The binder covers a patch of an IPExxxVDY family protein from Flavobacterium that is built mostly from loops, with strands alongside. Aromatic and aliphatic side chains lie there among acidic groups and arginines. The starting design, a minibinder of 69 residues, meets this surface with its N-terminal loop and its first and third helices.

Target sequence: MGVQLYILLSQNLKDFMKVEFKAISESDFRETGSILLFNTERPRCYGIIFNEEISFKFGWQSDLITPEINEVSENVYSLGIDLNFAIIDFNKNSIVTNLLLDYFFYLTKLYEDYLYVITELSIIRIELVTFTIIETLYLPDIFKEIVFDKNRIEVKCFNDEIAYFAI

Starting binder sequence: LHGISPSTRVDILFAVEDAVHKIMEKPTTGEQLAAKEAQQEELLALFSGDNRELADKMFLILVEEFVGI

Folding the sequences together gives this model.
Amino acid sequence: MGVQLYILLSQNLKDFMKVEFKAISESDFRETGSILLFNTERPRCYGIIFNEEISFKFGWQSDLITPEINEVSENVYSLGIDLNFAIIDFNKNSIVTNLLLDYFFYLTKLYEDYLYVITELSIIRIELVTFTIIETLYLPDIFKEIVFDKNRIEVKCFNDEIAYFAI
Amino acid sequence: LHGISPSTRVDILFAVEDAVHKIMEKPTTGEQLAAKEAQQEELLALFSGDNRELADKMFLILVEEFVGI
């Protein structure tokens, strides 16, 4: 192994594994060889999420709401926008979760060993070890805010109704 | 609201976002303001019942996010 290659692997490992998001044009989306993560029937916007080894491309409808991208654990990223939610493990270069949602994605929350995918009318609890859905909690009205309190989730909805869920 | 299909939610979001864009455009005259309001109502008037309830709530949420700040 050459000294220059060793230096690249040892000195720039952090930068090499850095995951980035970039908005792209429709023509770039069609032309790039990136792995398709998801698209929508009537896309207006396109993007890629990538590191130096691999890239994933996706399209979405909203032109007001931007994708929410979070590092949920080391080199594991969640991506939510419109009716799509995905988790990509950049340690394995694989898509570990790829959901078509029934309700529009709002945000995610990490609490203990779970990722909570919050939509307009539901909260999906995903176990971070397995990346599998443990349960889906349905709200009485559109989501407004959430509070985690030891053994319970308190959700306030648009109509000021409050729902409680055991965790 | 749970019974509204995902494809209908997409149609509603298109209309709501177009309506929000009309509001975010620079206000100019009273006549232009009235035209914007009429265009907004035309977009949302395509929906009734539960679909209109969802459209109205989405509109309020997005307006508060992008205009109320």

All structures and effects on binding described here come from calculation, not experiment. Each mutant carries one substitution in the binder and is compared with the working design, the best sequence up to that point.

## Mutant 1: glycine at position 9

Changing arginine 9 to glycine gives a far poorer predicted binder. From the first helix, the arginine forms a salt bridge with target Glu120, hydrogen bonds to the backbone of Asp102 and lies against Tyr103 and Phe104. Glycine has no side chain to do any of this, and the mutant cannot be placed reliably on the target.

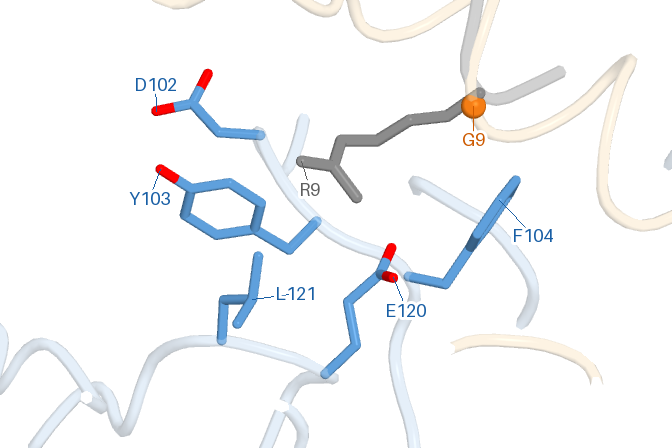
Arginine 9 to glycine, overlaid on the earlier design's pose, with the old side chain gray, the new residue orange and target Asp102, Tyr103, Phe104 and Glu120 blue. Each close-up shows one of several predicted models, with close polar atoms joined by dashes; a bond that most other predictions lack is treated as absent in the text.

## Mutant 2: tyrosine at position 61

With isoleucine 61 to tyrosine, in the third helix, the modelled interface deteriorates sharply. Isoleucine rests on target Phe158; tyrosine keeps that contact and also reaches Tyr106. The contacts do not explain the loss, though the larger, rigid ring may fit poorly.

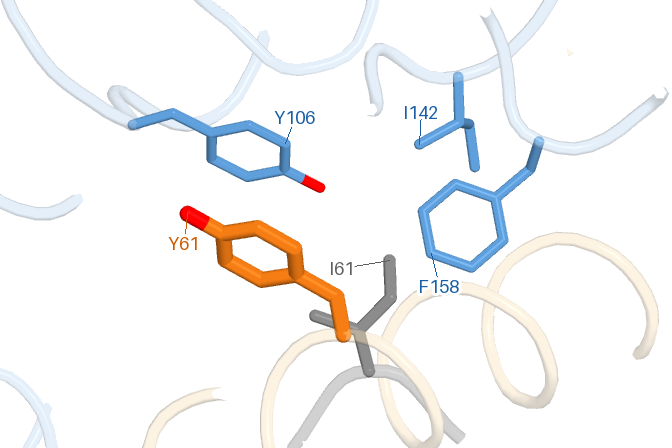
Isoleucine 61 to tyrosine, with target Tyr106, Ile142 and Phe158.

## Mutant 3: tryptophan at position 9

Arginine 9 to tryptophan ranks far lower. The indole offers a broad surface but no charge to pair with target Glu120, and no dependable binding arrangement emerges.

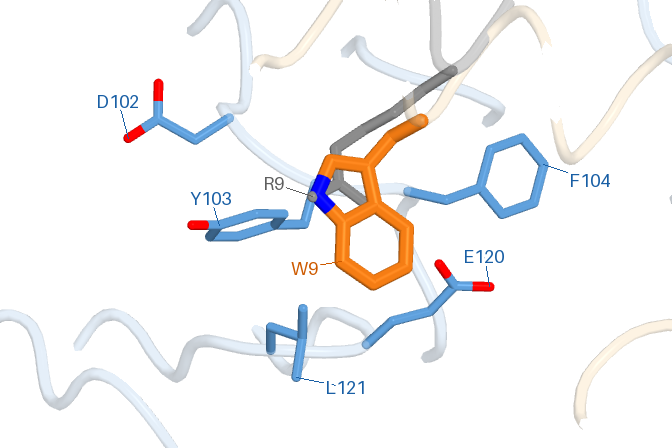
Arginine 9 to tryptophan, near target Asp102, Tyr103, Phe104 and Glu120.

## Mutant 4: methionine at position 9

Arginine 9 to methionine is computed to be highly unfavorable. Methionine preserves the packing against target Tyr103 and Phe104 and adds Leu83, but the salt bridge and backbone hydrogen bond disappear. Binder Lys57 also leaves target Phe158. Packing alone appears insufficient at this position.

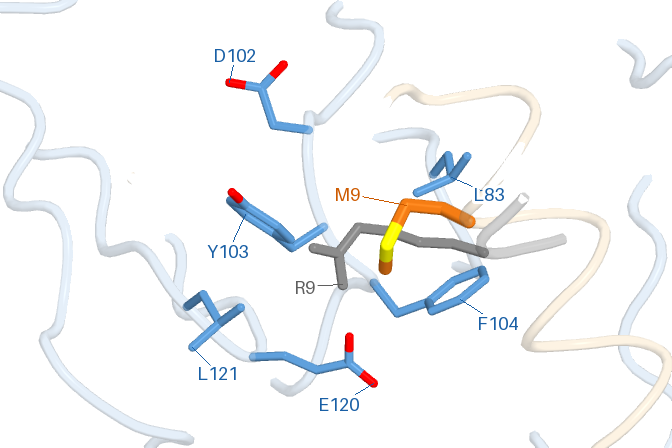
Arginine 9 to methionine, among target Leu83, Tyr103, Phe104 and Glu120.

## Mutant 5: isoleucine at position 20

Valine 20 to isoleucine leaves the ranking essentially unchanged. Both branched side chains touch target Leu64 from the first helix, and the extra carbon finds no new partner. Valine is retained.

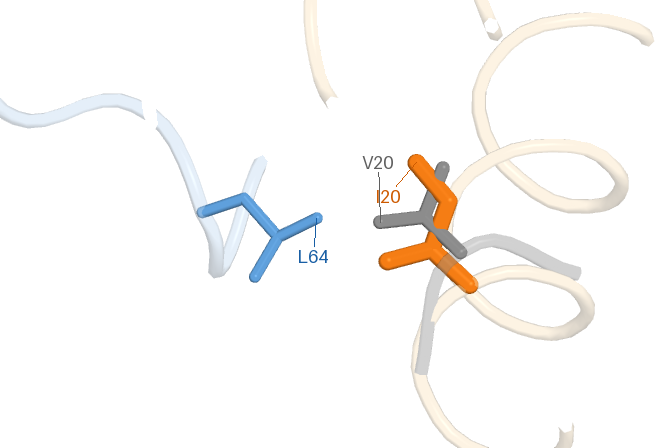
Valine 20 to isoleucine, beside target Leu64.

## Mutant 6: phenylalanine at position 9

Arginine 9 to phenylalanine is greatly inferior by the score. A phenyl ring might seem suited to target Tyr103 and Phe104, but it supplies none of the arginine's polar bonds, and the binder's position becomes uncertain.

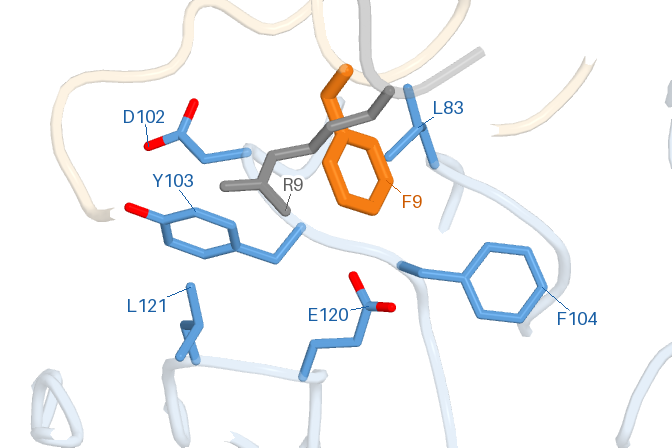
Arginine 9 to phenylalanine, with target Leu83, Tyr103, Phe104 and Glu120.

## Mutant 7: isoleucine at position 58

Methionine 58 to isoleucine, in the third helix, ranks lower. Either residue contacts target Phe104, but binder Val10 now meets target Leu83 while binder Lys57 loses Phe158. The stiffer, β-branched isoleucine may shift how the helices sit, where flexible methionine can adapt.

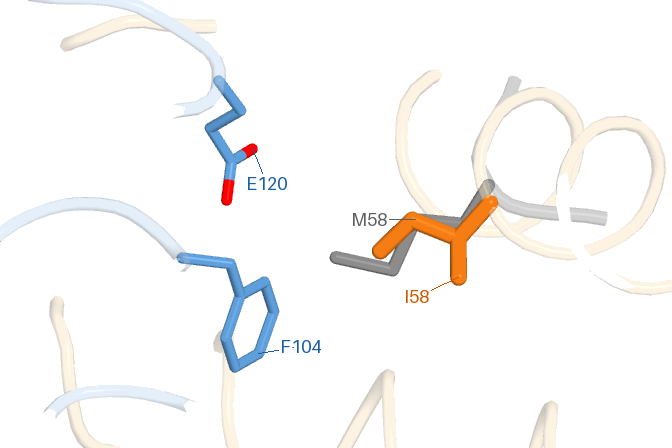
Methionine 58 to isoleucine, near target Phe104 and Glu120.

## Mutant 8: lysine at position 9

Arginine 9 to lysine yields a much poorer predicted binder, with no trustworthy model of the complex. Since the positive charge is conserved, charge alone is evidently not enough. Arginine's longer reach and flat guanidinium group probably let it engage target Glu120 and the Asp102 backbone together.

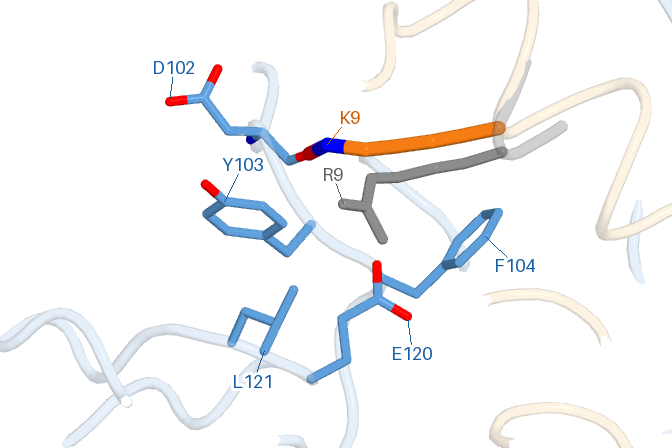
Arginine 9 to lysine, with target Asp102, Tyr103, Phe104 and Glu120.

## Mutant 9: arginine at position 54

The modelled interface deteriorates severely with leucine 54 to arginine. This third-helix leucine only grazes target Glu120 and Ile142, yet the mutant has no well-defined placement. Such light contacts do not account for the result; arginine may disturb the binder's own packing or crowd its Arg9 near target Glu120.

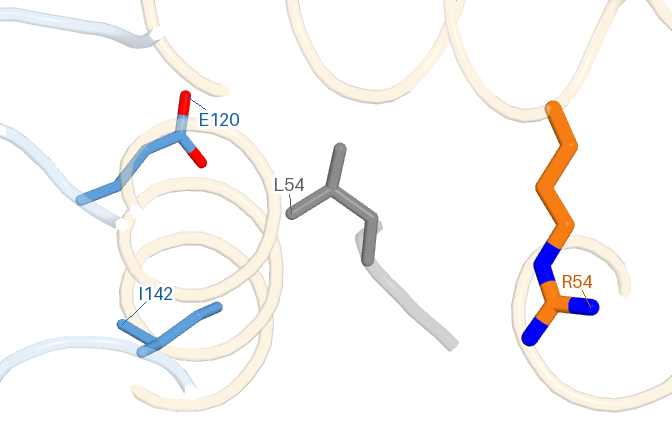
Leucine 54 to arginine, overlaid on the earlier design's pose, with target Glu120 and Ile142.

## Mutant 10: tyrosine at position 1

Leucine 1 to tyrosine is computed to be roughly neutral. Tyrosine keeps this terminal residue's contact with target Ile142, adds Leu121 and hydrogen bonds to Asp141, and binder Glu53 no longer sits near that like charge. However, binder His2 loses target Tyr138 and trades its hydrogen bond to Tyr103 for one involving backbone. Gains and losses seem to cancel, and leucine stays.

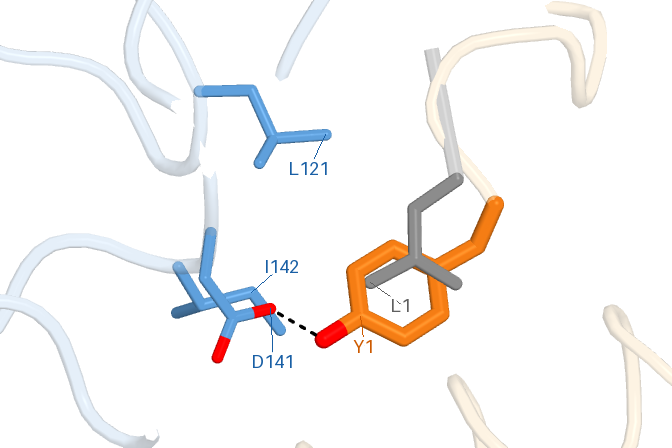
Leucine 1 to tyrosine, with target Leu121, Asp141 and Ile142.

## Mutant 11: glutamate at position 9

Arginine 9 to glutamate ranks far below the working design, and no credible complex is obtained. A carboxylate cannot donate the arginine's hydrogen bond and would be expected to repel target Glu120. The working design is still the starting sequence.

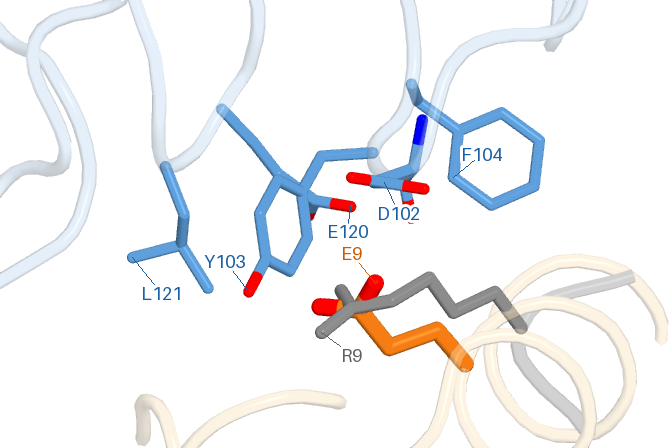
Arginine 9 to glutamate, near target Asp102, Tyr103, Phe104 and Glu120.

## Mutant 12: arginine at position 6

Proline 6 to arginine produces a far better predicted binder. Proline, early in the first helix, scarcely reaches target Leu83 and Asp102. Arginine lies against Leu83 and Leu100, hydrogen bonds to the backbone of Leu100 and Leu101, and forms a salt bridge with Asp102. Binder Leu13 also gains target Gln61. The site seems to suit a long carbon chain ending in cationic hydrogen-bond donors. This mutant becomes the working design.

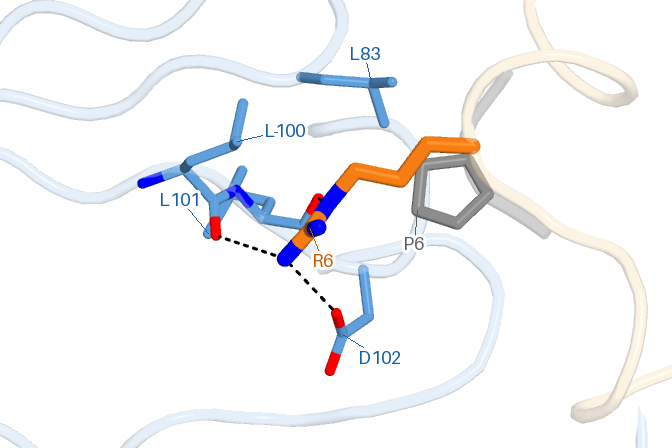
Proline 6 to arginine, with target Leu83, Leu100, Leu101 and Asp102.

## Mutant 13: glutamate at position 7

Serine 7 to glutamate is superior by the score and is carried forward. Serine has no persistent partner, whereas the glutamate residue hydrogen bonds through its backbone to target Arg42. Binder Val10 also settles against Arg42, and binder Leu13 moves from target Gln61 to Ser62. No new salt bridge is seen, so the benefit may come from better seating of the first helix or general attraction to Arg42.

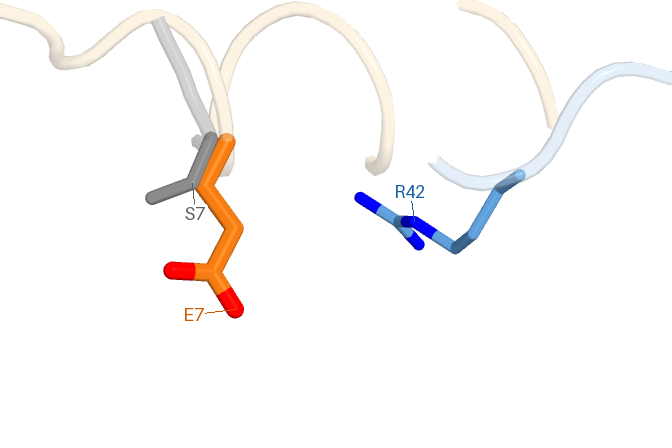
Serine 7 to glutamate, beside target Arg42.

## Mutant 14: isoleucine at position 11

Aspartate 11 to isoleucine is computed to be unfavorable. The first-helix salt bridge to target Arg42 is lost, and isoleucine finds no lasting contact. Binder Glu7 and Val10 also release Arg42, and Val10 leaves target Gln61, although binder Arg6 recovers a hydrogen bond to the target Leu100 backbone. The aspartate probably holds Arg42 in place for its neighbors.

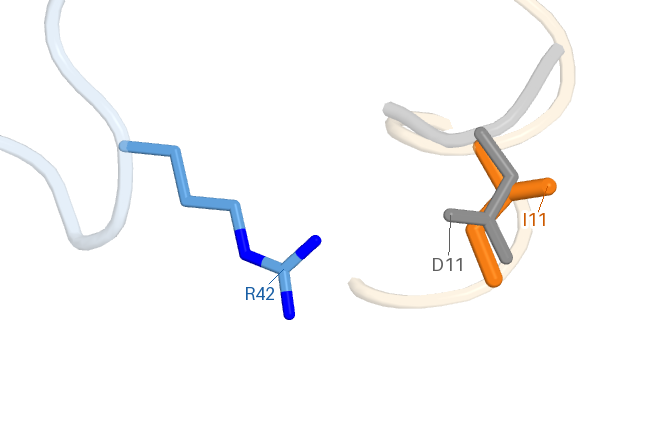
Aspartate 11 to isoleucine, beside target Arg42.

## Mutant 15: lysine at position 27

Proline 27 to lysine ranks about level with the working design. Neither residue in this binder loop makes sustained contact with the target, so the added charge has no apparent partner. Proline is kept.

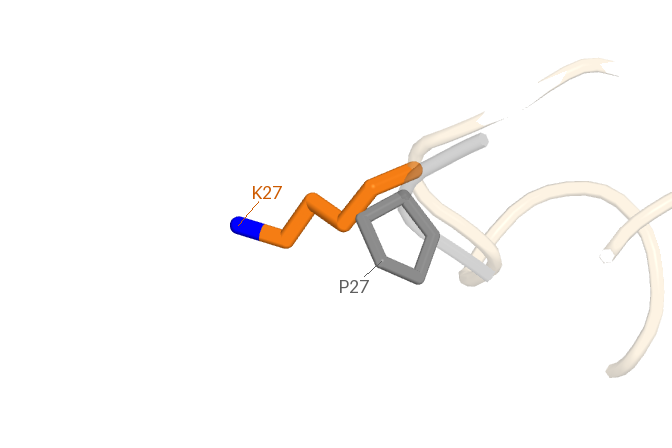
Proline 27 to lysine, with no target residue near enough to show.

## Mutant 16: glutamine at position 21

With histidine 21 to glutamine, the modelled interface neither improves nor deteriorates appreciably. Glutamine maintains the first helix's hydrogen bond to target Asp63 but lacks the ring's packing against Asp63 and Leu64, which suggests that this packing contributes little. Histidine remains.

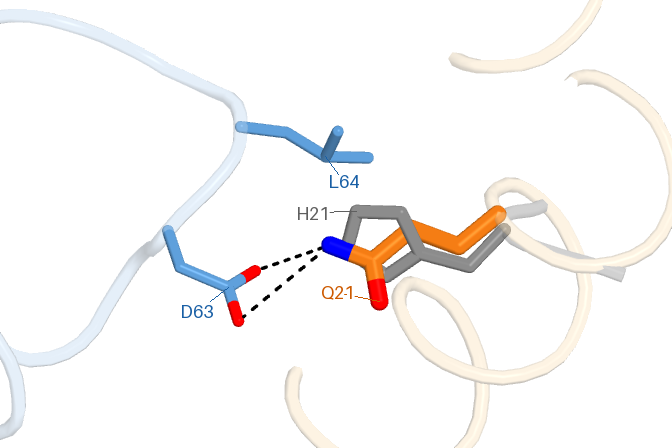
Histidine 21 to glutamine, with target Asp63 and Leu64.

## Mutant 17: lysine at position 2

Histidine 2 to lysine gives a comparable predicted binder and is not adopted. In the working design, this loop histidine lies against target Tyr103 and Leu121 and hydrogen bonds to the Leu139 backbone. Lysine reproduces these interactions and adds Tyr138, without evident benefit.

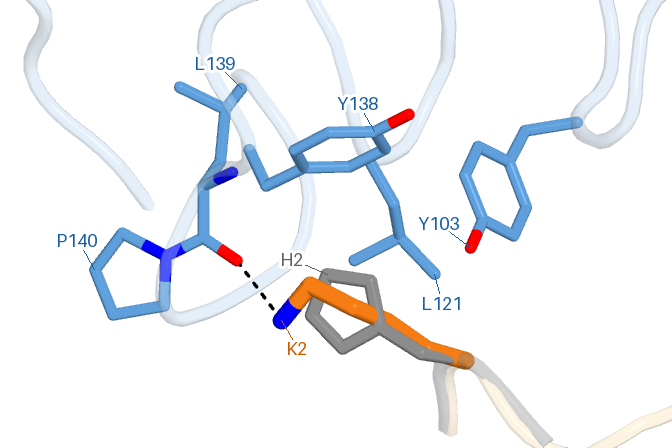
Histidine 2 to lysine, among target Tyr103, Leu121, Tyr138 and Leu139.

## Mutant 18: leucine at position 14

Phenylalanine 14 to leucine makes little difference to the ranking. The first-helix ring covers target Arg42, Arg44 and Gln61, whereas leucine touches only Arg44; binder Arg6 meanwhile regains its bond to the target Leu100 backbone. Broad aromatic cover appears dispensable here, though phenylalanine stays in the working design.

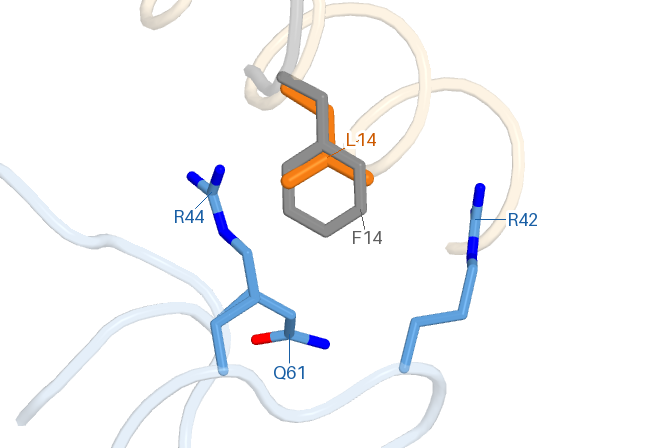
Phenylalanine 14 to leucine, with target Arg42, Arg44 and Gln61.

## Mutant 19: arginine at position 2

Histidine 2 to arginine is about equal by the score, so histidine is retained. Like lysine, arginine contacts target Tyr103, Leu121 and Tyr138 and bonds to the Leu139 backbone. Neither forms a salt bridge, which may be why the charge adds nothing.

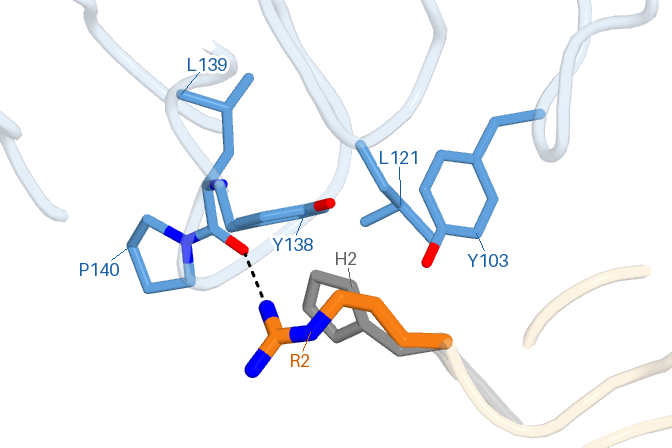
Histidine 2 to arginine, among target Tyr103, Leu121, Tyr138 and Leu139.

## The resulting design

The best design is mutant 13, which combines proline 6 to arginine with serine 7 to glutamate. It ranks far higher than the starting design, and its interface is predicted with confidence.

Final binder sequence: LHGISRETRVDILFAVEDAVHKIMEKPTTGEQLAAKEAQQEELLALFSGDNRELADKMFLILVEEFVGI

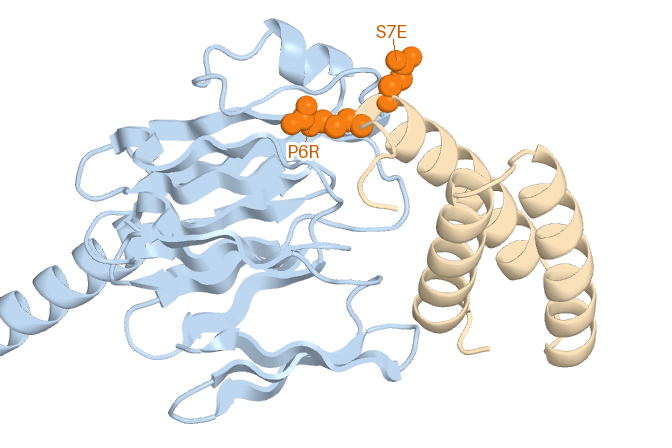
The final complex, with the target pale blue, the binder pale orange and the side chains that differ from the start as orange spheres.

The predictions favor an interface anchored by arginines on the binder's first helix. Arg9 links target Glu120 to the Asp102 backbone while lying against Tyr103 and Phe104, and every replacement tested, even lysine, ranks far lower. Arg6 pairs with target Asp102 and packs against Leu83 and Leu100. Facing target Arg42, the models prefer glutamate at binder position 7 and aspartate at 11. Binder Glu17 also pairs with target Arg44, and binder Lys57 with target Asp141, although neither is tested by substitution.

On the third helix, the predictions favor keeping aliphatic side chains: leucine at 54, flexible methionine at 58 against target Phe104, and isoleucine at 61 against target Phe158. They argue against arginine, isoleucine and tyrosine at these respective positions, and against replacing the acid at 11 with a hydrophobic residue. Binder positions 1, 2, 14, 20, 21 and 27 tolerate the alternatives tried, provided nothing more than an equivalent predicted binder is sought.